A phenylalanine in a surface loop is the most distinctive residue of this site on the anti-sigma factor antagonist from Amycolatopsis. Acidic loop residues lie to one side of it, and a helical surface bearing arginine and valine to the other. The structures and binding effects described here are computed, and however reasonable they look, none has been measured.

The target sequence: MENLRIRVEGSPAGKALILRVEGEVDALTLDRFARQLRQVLACAVAEGAVVLELQQVHFLSCAGAEVLAEAQRRFRELGVPVEVKASRAVLRALQVTGLSKLLSVPPVVA

The starting binder, a helical protein of 65 residues: SEEEIIGLIEAKLSYLEDVIERARRYRKRRLARLVERKYREMRRLLAAGEYERVNEIFKKLMPYV

Computed backbone of the complex, before any changes:
Amino acid sequence: MENLRIRVEGSPAGKALILRVEGEVDALTLDRFARQLRQVLACAVAEGAVVLELQQVHFLSCAGAEVLAEAQRRFRELGVPVEVKASRAVLRALQVTGLSKLLSVPPVVA
Amino acid sequence: SEEEIIGLIEAKLSYLEDVIERARRYRKRRLARLVERKYREMRRLLAAGEYERVNEIFKKLMPYV
Repeated sequence: MENLRIRVEGSPAGKALILRVEGEVDALTLDRFARQLRQVLACAVAEGAVVLELQQVHFLSCAGAEVLAEAQRRFRELGVPVEVKASRAVLRALQVTGLSKLLSVPPVVA
Repeated sequence: SEEEIIGLIEAKLSYLEDVIERARRYRKRRLARLVERKYREMRRLLAAGEYERVNEIFKKLMPYV
């Protein structure tokens, strides 16, 4: 059963594109997660910055962590500042895959 | 340090516990059995101090979890 919700919106000040993700990134939802990140990347140059709000992600698979890390790499290549607001589950996935340093992820919220 | 190595392995084991629970919840029986088997092997190897072997097993699981 798919349990992933994704919303994209411009910030109130118009200076950032905000991607909000809730639920679970697993084999059933990975393609949707990856596609949405690619769409945000395609729009990101015009917006100037990106905020990934992942605080409501309750599970992120290892493949999901790789997709997130690749997206961060692509944003960096384009010169787009990215802020990642991670849940405990996201931080754990990045930790166990060895990807946490590449993302400069904010401190875990208890 | 050895403490840091063990800490990361415990994080991997905790992650796999969640994977197993989720595989059972979603009726993914083959995945649950595979991960459960490897999880038990990793715990045994951790207790034996075989840290490199634990990490090798986790790396082989990564495409499935």

Each step makes substitutions in the template, meaning the best design so far, and is compared with it.

## Step 1: position 19

Val19Ala shortens a side chain in the binder's first helix that rests against target Phe59. Predicted binding is weaker. Alanine makes no lasting contact, and although binder Tyr15 gains a hydrogen bond to the target's Leu60 backbone, this apparently cannot replace the nonpolar cover on the ring.

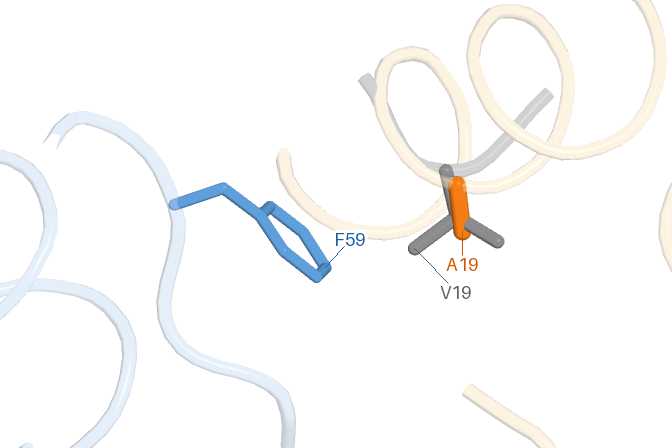
Val19Ala beside target Phe59, with the old side chain gray, the new one orange and the target blue. The close-ups each come from a single predicted structure, whose polar contacts are dashed; a bond that most other predictions lack is treated as absent in the text.

## Step 2: the first helix

Ser14Asp, Tyr15Ala, Asp18Tyr and Arg25Lys come together. Tyr15 spans target Phe59, Ser61, Cys62, Arg92 and Val96, and Asp18 meets Phe59 and pairs with Arg92; Ser14 and Arg25 only graze the target. The modelled interaction gets much weaker, with no reliable placement of the binder. Losing the broad tyrosine ring is a plausible cause, though it is not isolated.

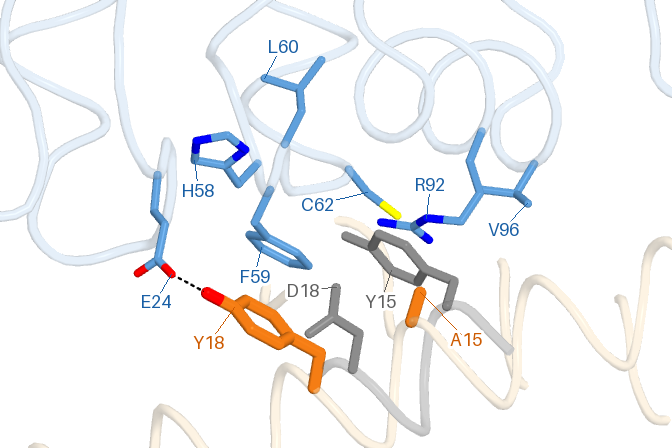
Tyr15Ala and Asp18Tyr near target Phe59, Cys62, Arg92 and Val96.

## Step 3: positions 18, 62 and 65

Asp18Glu lengthens the partner of target Arg92, Met62Leu alters a contact with target Cys62 and Thr97, and Val65His replaces a residue whose backbone hydrogen-bonds to Cys62. The design comes out far behind in the prediction. Glu18 keeps its contacts, but Leu62 misses Thr97 and His65 touches Cys62 without the hydrogen bond. These modest losses hardly explain so large a drop.

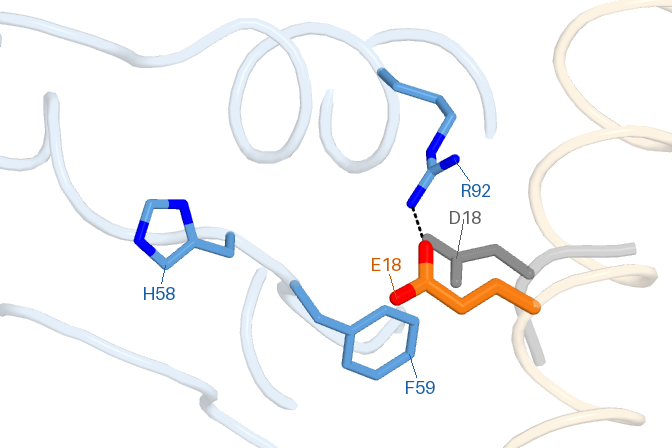
Asp18Glu with target His58, Phe59 and Arg92.

## Step 4: positions 11, 19 and 58

Ala11Ser changes a residue skimming target Arg92, Gln95 and Val96, while Val19Met and Phe58Ile change those lying against target Phe59 and Val96, respectively. Together they are expected to hurt badly, and no dependable complex emerges. The nonpolar contacts may depend on shape as well as hydrophobicity.

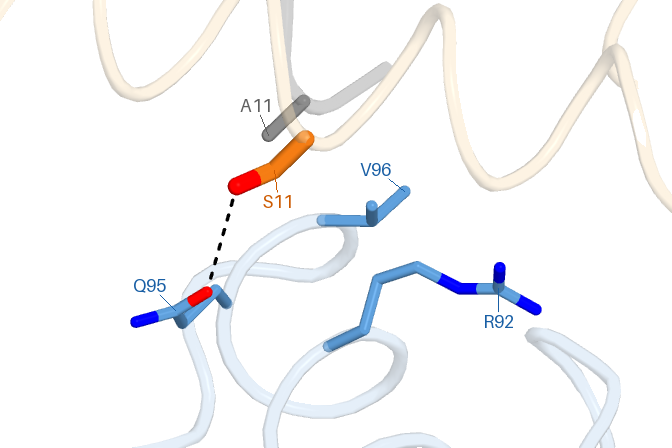
Ala11Ser facing target Arg92, Gln95 and Val96.

## Step 5: position 60

Lys60Gln removes a charge from the binder's third helix, clear of the target. Predicted binding is essentially unchanged, and the template stays. Glutamine also makes no contact, and binder Tyr15 slips off target Ser61 at no evident cost.

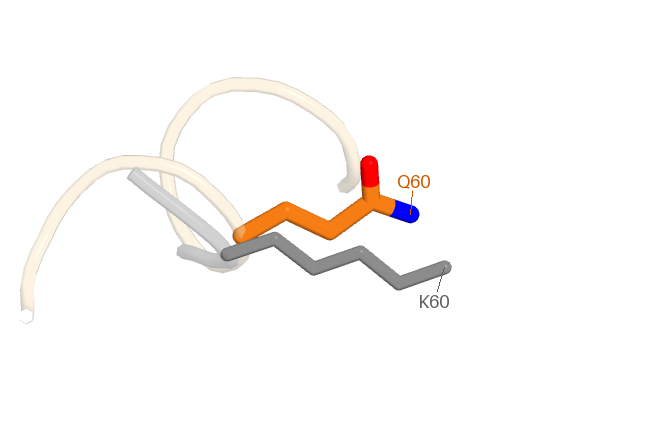
Lys60Gln, with no target residue near enough to draw.

## Step 6: position 22

Arg22Lys replaces a residue that lies against target Glu24 and Phe59 and forms salt bridges with Glu24 and Asp26. The modelled interaction gets stronger, making this the new template. Lysine keeps those bridges and also packs against Asp26, suggesting that its slimmer tip fits the acidic loop better. Elsewhere, binder Ser14 gains a hydrogen bond to target Arg92, and binder Val65 loses its backbone bond.

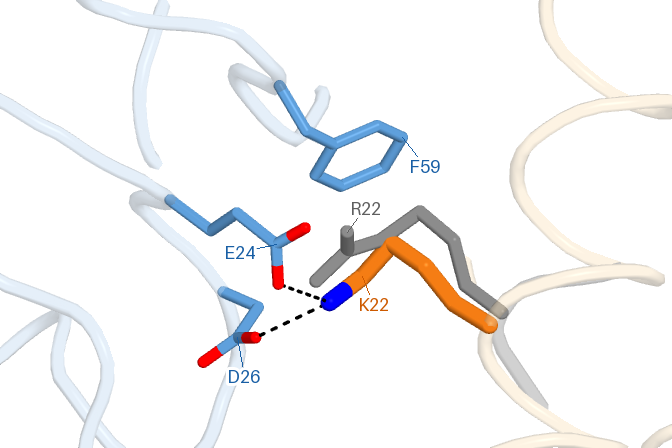
Arg22Lys among target Glu24, Asp26 and Phe59.

## Step 7: position 55

Asn55Ile puts a hydrophobic side chain at a third-helix position with no regular target contact. Predicted binding is much weaker. Isoleucine makes no contact either; binder Met62 leaves target Cys62, while binder Lys12 gains a hydrogen bond to the target's Val96 backbone. The effect seems indirect, and these shifts do not account for its size.

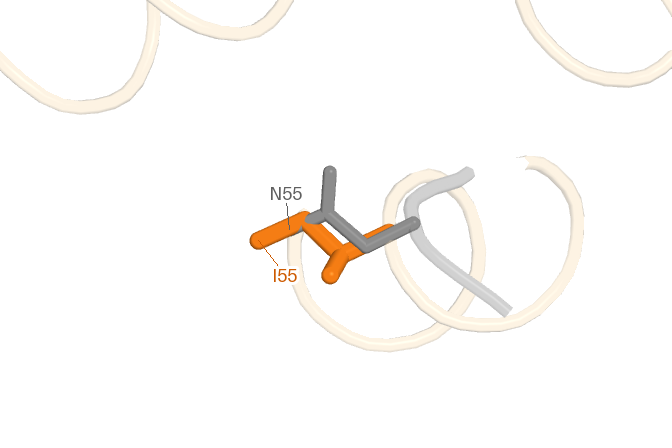
Asn55Ile, with no target residue within drawing range.

## Step 8: positions 11, 12 and 26

Ala11Lys and Lys12Trp enlarge residues beside target Val96, and Tyr26Gln replaces a ring that hydrogen-bonds to target Asn3 and Glu24. The prediction puts this design far behind, without a trustworthy binding geometry. Crowding near Val96, or a positive charge near target Arg92, could be responsible.

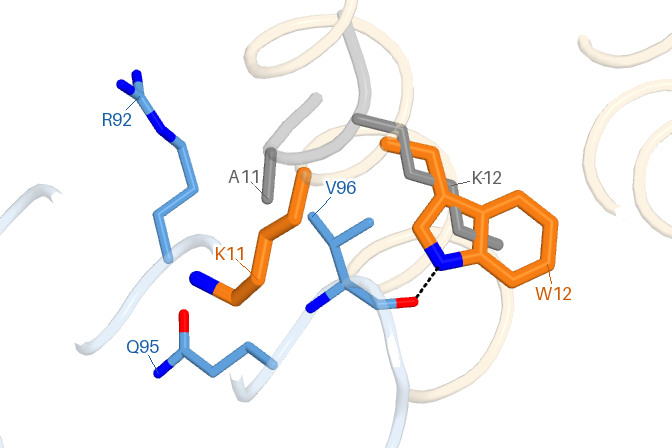
Ala11Lys and Lys12Trp opposite target Arg92, Gln95 and Val96.

## Step 9: positions 22, 25 and 54

Lys22Arg restores arginine at the target's acidic loop, Arg25Lys alters a residue now paired with target Glu24, and Val54Ala trims one away from the interface. The combination is expected to hurt. Arg22 keeps its salt bridges but stops packing against Asp26, and Lys25 loses Glu24. Both losses may contribute, the first in keeping with step 6.

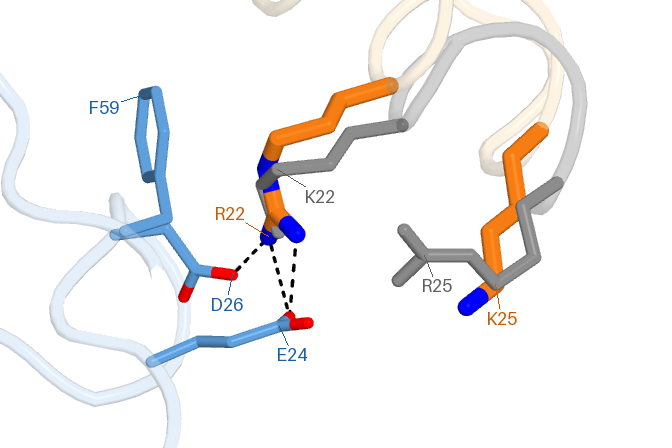
Lys22Arg and Arg25Lys near target Glu24, Asp26 and Phe59.

## Step 10: positions 12, 18, 26 and 36

Lys12Met, Asp18Ala and Tyr26Lys change the partners of target Val96, Arg92 and Glu24, respectively; Glu36Ala lies outside the interface. The modelled interaction gets weaker. Met12 still covers Val96, Ala18 keeps Phe59 but cannot pair with Arg92, and Lys26 only brushes Asn3 and Glu24. Binder Ala11 gains Gln95, while Lys22 loses its bridge to Glu24. The lost polar bonds may outweigh the gain in this setting.

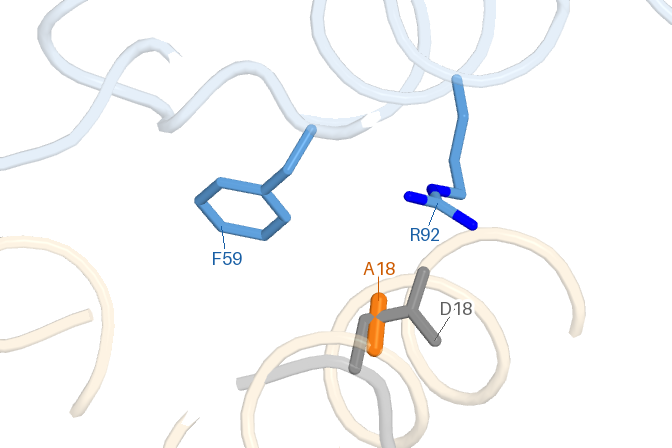
Asp18Ala beside target Phe59 and Arg92.

## Step 11: positions 18, 22 and 62

Asp18Glu and Lys22Asn alter salt-bridging residues that flank target Phe59, and Met62Ile alters one touching target Cys62. Predicted binding is far weaker, and the binder's placement becomes uncertain. Short, neutral asparagine is probably a poor match for the acidic loop, though Asp18Glu and a branched residue at 62 also feature in step 3.

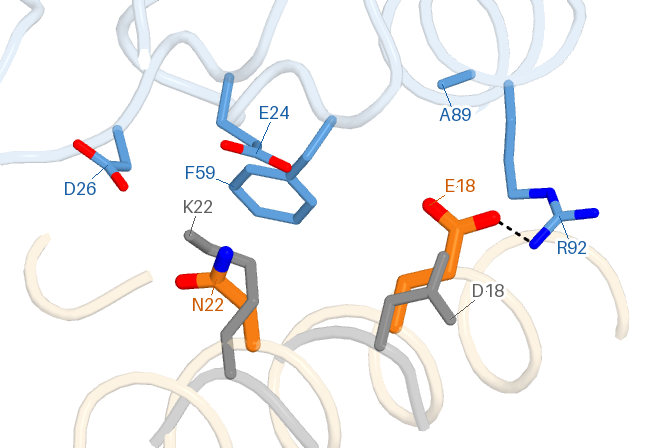
Lys22Asn and Asp18Glu near target Glu24, Asp26, Phe59 and Arg92.

## Step 12: positions 15, 18, 19 and 65

Tyr15Ile, Asp18Phe and Val19Asp rework residues surrounding target Phe59, and Val65Ile changes one grazing target Ser61 and Cys62. The design falls well behind in the prediction, with no convincing docked structure. Burying aspartate against the phenyl ring is likely costly, and, as in step 2, position 15 loses its ring while 18 gains one.

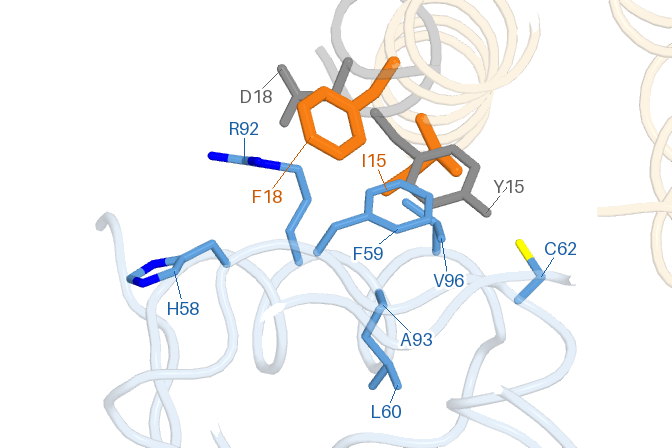
Tyr15Ile and Asp18Phe near target Phe59, Cys62, Arg92 and Val96.

## Step 13: positions 12, 15, 26 and 59

Tyr15His shrinks the ring stretching from target Phe59 to Val96. It comes with Lys12Met at Val96, Tyr26Lys at Asn3 and Glu24, and Lys59Arg, away from the target. The set is expected to help and becomes the template. His15 retains only Phe59, Met12 keeps Val96, and Lys26 makes glancing contact. Binder Ala11 and Ser14 now pack against target Arg92, though Ser14 loses its hydrogen bond. A smaller ring may let the helix settle closer, but no substitution can be credited alone.

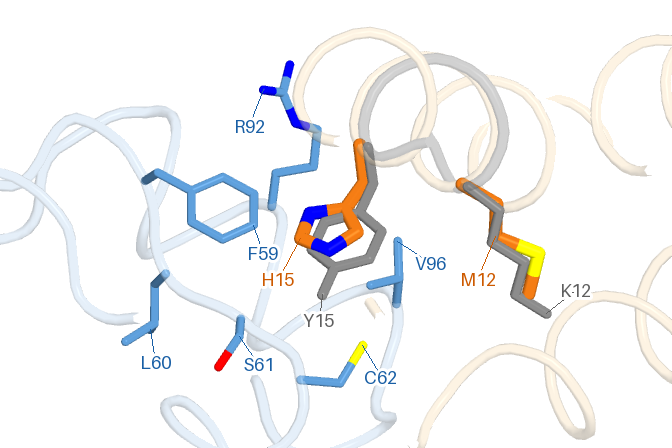
Tyr15His and Lys12Met with target Phe59, Cys62, Arg92 and Val96.

## Step 14: positions 14, 18 and 55

Ser14Glu and Asp18Ala replace neighbours of target Arg92, and Asn55Ile returns outside the interface. Predicted binding is stronger, and all three are carried forward. Glu14 forms a salt bridge with target Arg88, Ala18 stays against Phe59, and binder His15 reaches Arg92 as Ala11 leaves it. Binder Lys26 takes over the Glu24 bridge from Lys22. The new Arg88 pairing may compensate for the one lost at Arg92. Since Asn55Ile hurts alone in step 7 and Asp18Ala belongs to the weaker design of step 10, context appears to matter.

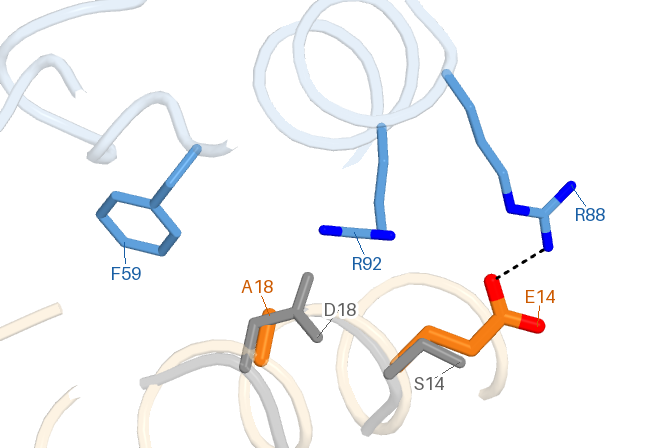
Ser14Glu and Asp18Ala with target Phe59, Arg88 and Arg92.

## Step 15: positions 5, 40 and 62

Ile5Thr and Arg40Glu lie off the interface, while Met62Glu places an acid against target Cys62 and Thr97. The prediction comes out about level, so the template is retained. Glu62 keeps Cys62, loses Thr97 and approaches the like-charged target Glu66. A new hydrogen bond from binder Arg59 to the target's Val96 backbone may offset this.

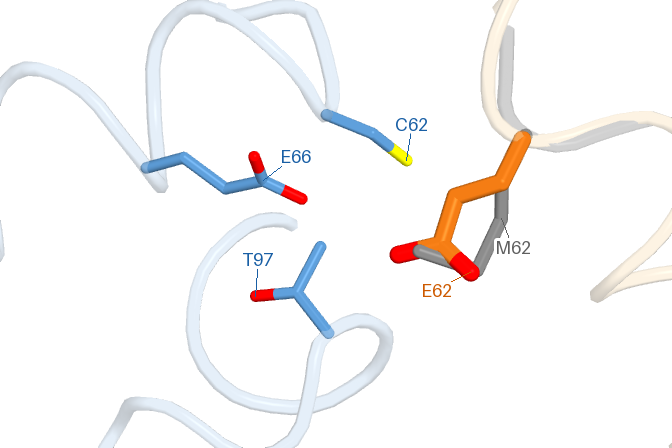
Met62Glu near target Cys62, Glu66 and Thr97.

## Step 16: position 7

Gly7Asp adds a side chain where the binder just grazes target Gln95. The modelled interaction holds steady, and the substitution is not kept. Aspartate's contact is equally faint, as suits a peripheral position.

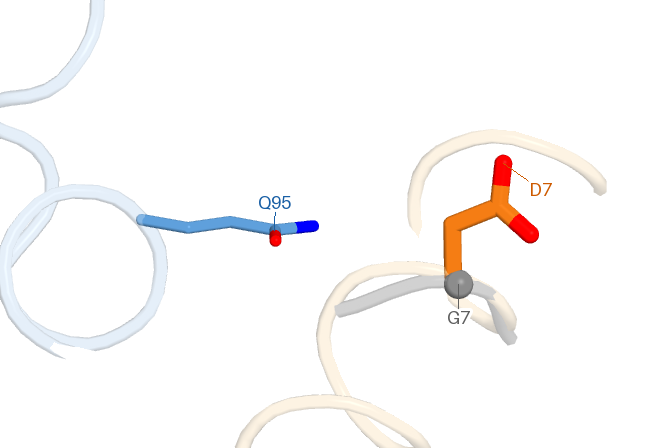
Gly7Asp beside target Gln95.

## The resulting design

The best design is that of step 14, carrying Lys12Met, Ser14Glu, Tyr15His, Asp18Ala, Arg22Lys, Tyr26Lys, Asn55Ile and Lys59Arg. Its predicted binding is far stronger than that of the starting design, and its interface is modelled with confidence.

Its sequence: SEEEIIGLIEAMLEHLEAVIEKARRKRKRRLARLVERKYREMRRLLAAGEYERVIEIFRKLMPYV

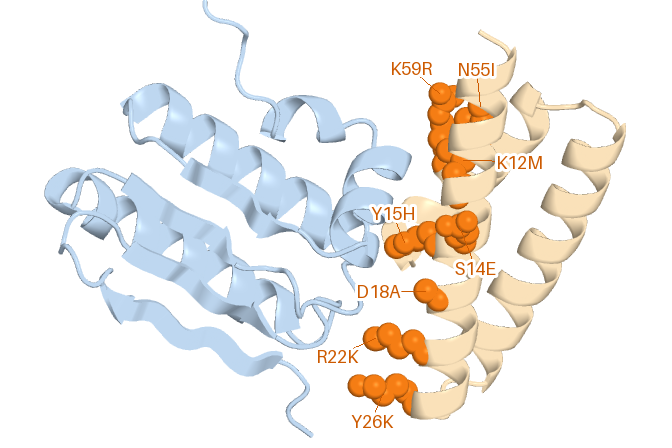
The final complex, with the target pale blue, the binder pale orange and side chains differing from the start as orange spheres.

The predictions favor a compact enclosure for target Phe59: a ring such as histidine at binder position 15, alanine at 18 and valine at 19. At the target's Glu24 and Asp26 they favor positive side chains, with lysine preferred to arginine at binder position 22, supported by Arg25 and Lys26. Across the site, binder Glu14 complements target Arg88, while Leu8, Ala11, Met12, Phe58 and Met62 provide nonpolar cover for the target's Gln95, Val96, Thr97 and Cys62.

The predictions disfavor trimming binder Val19. With less certainty, because the substitutions come in groups, they also argue against a charge at 19, a ringless residue at 15, an aromatic or glutamate at 18, bulk at 11 and 12, a branched residue at 62, and a neutral side chain at 22 facing the acidic loop.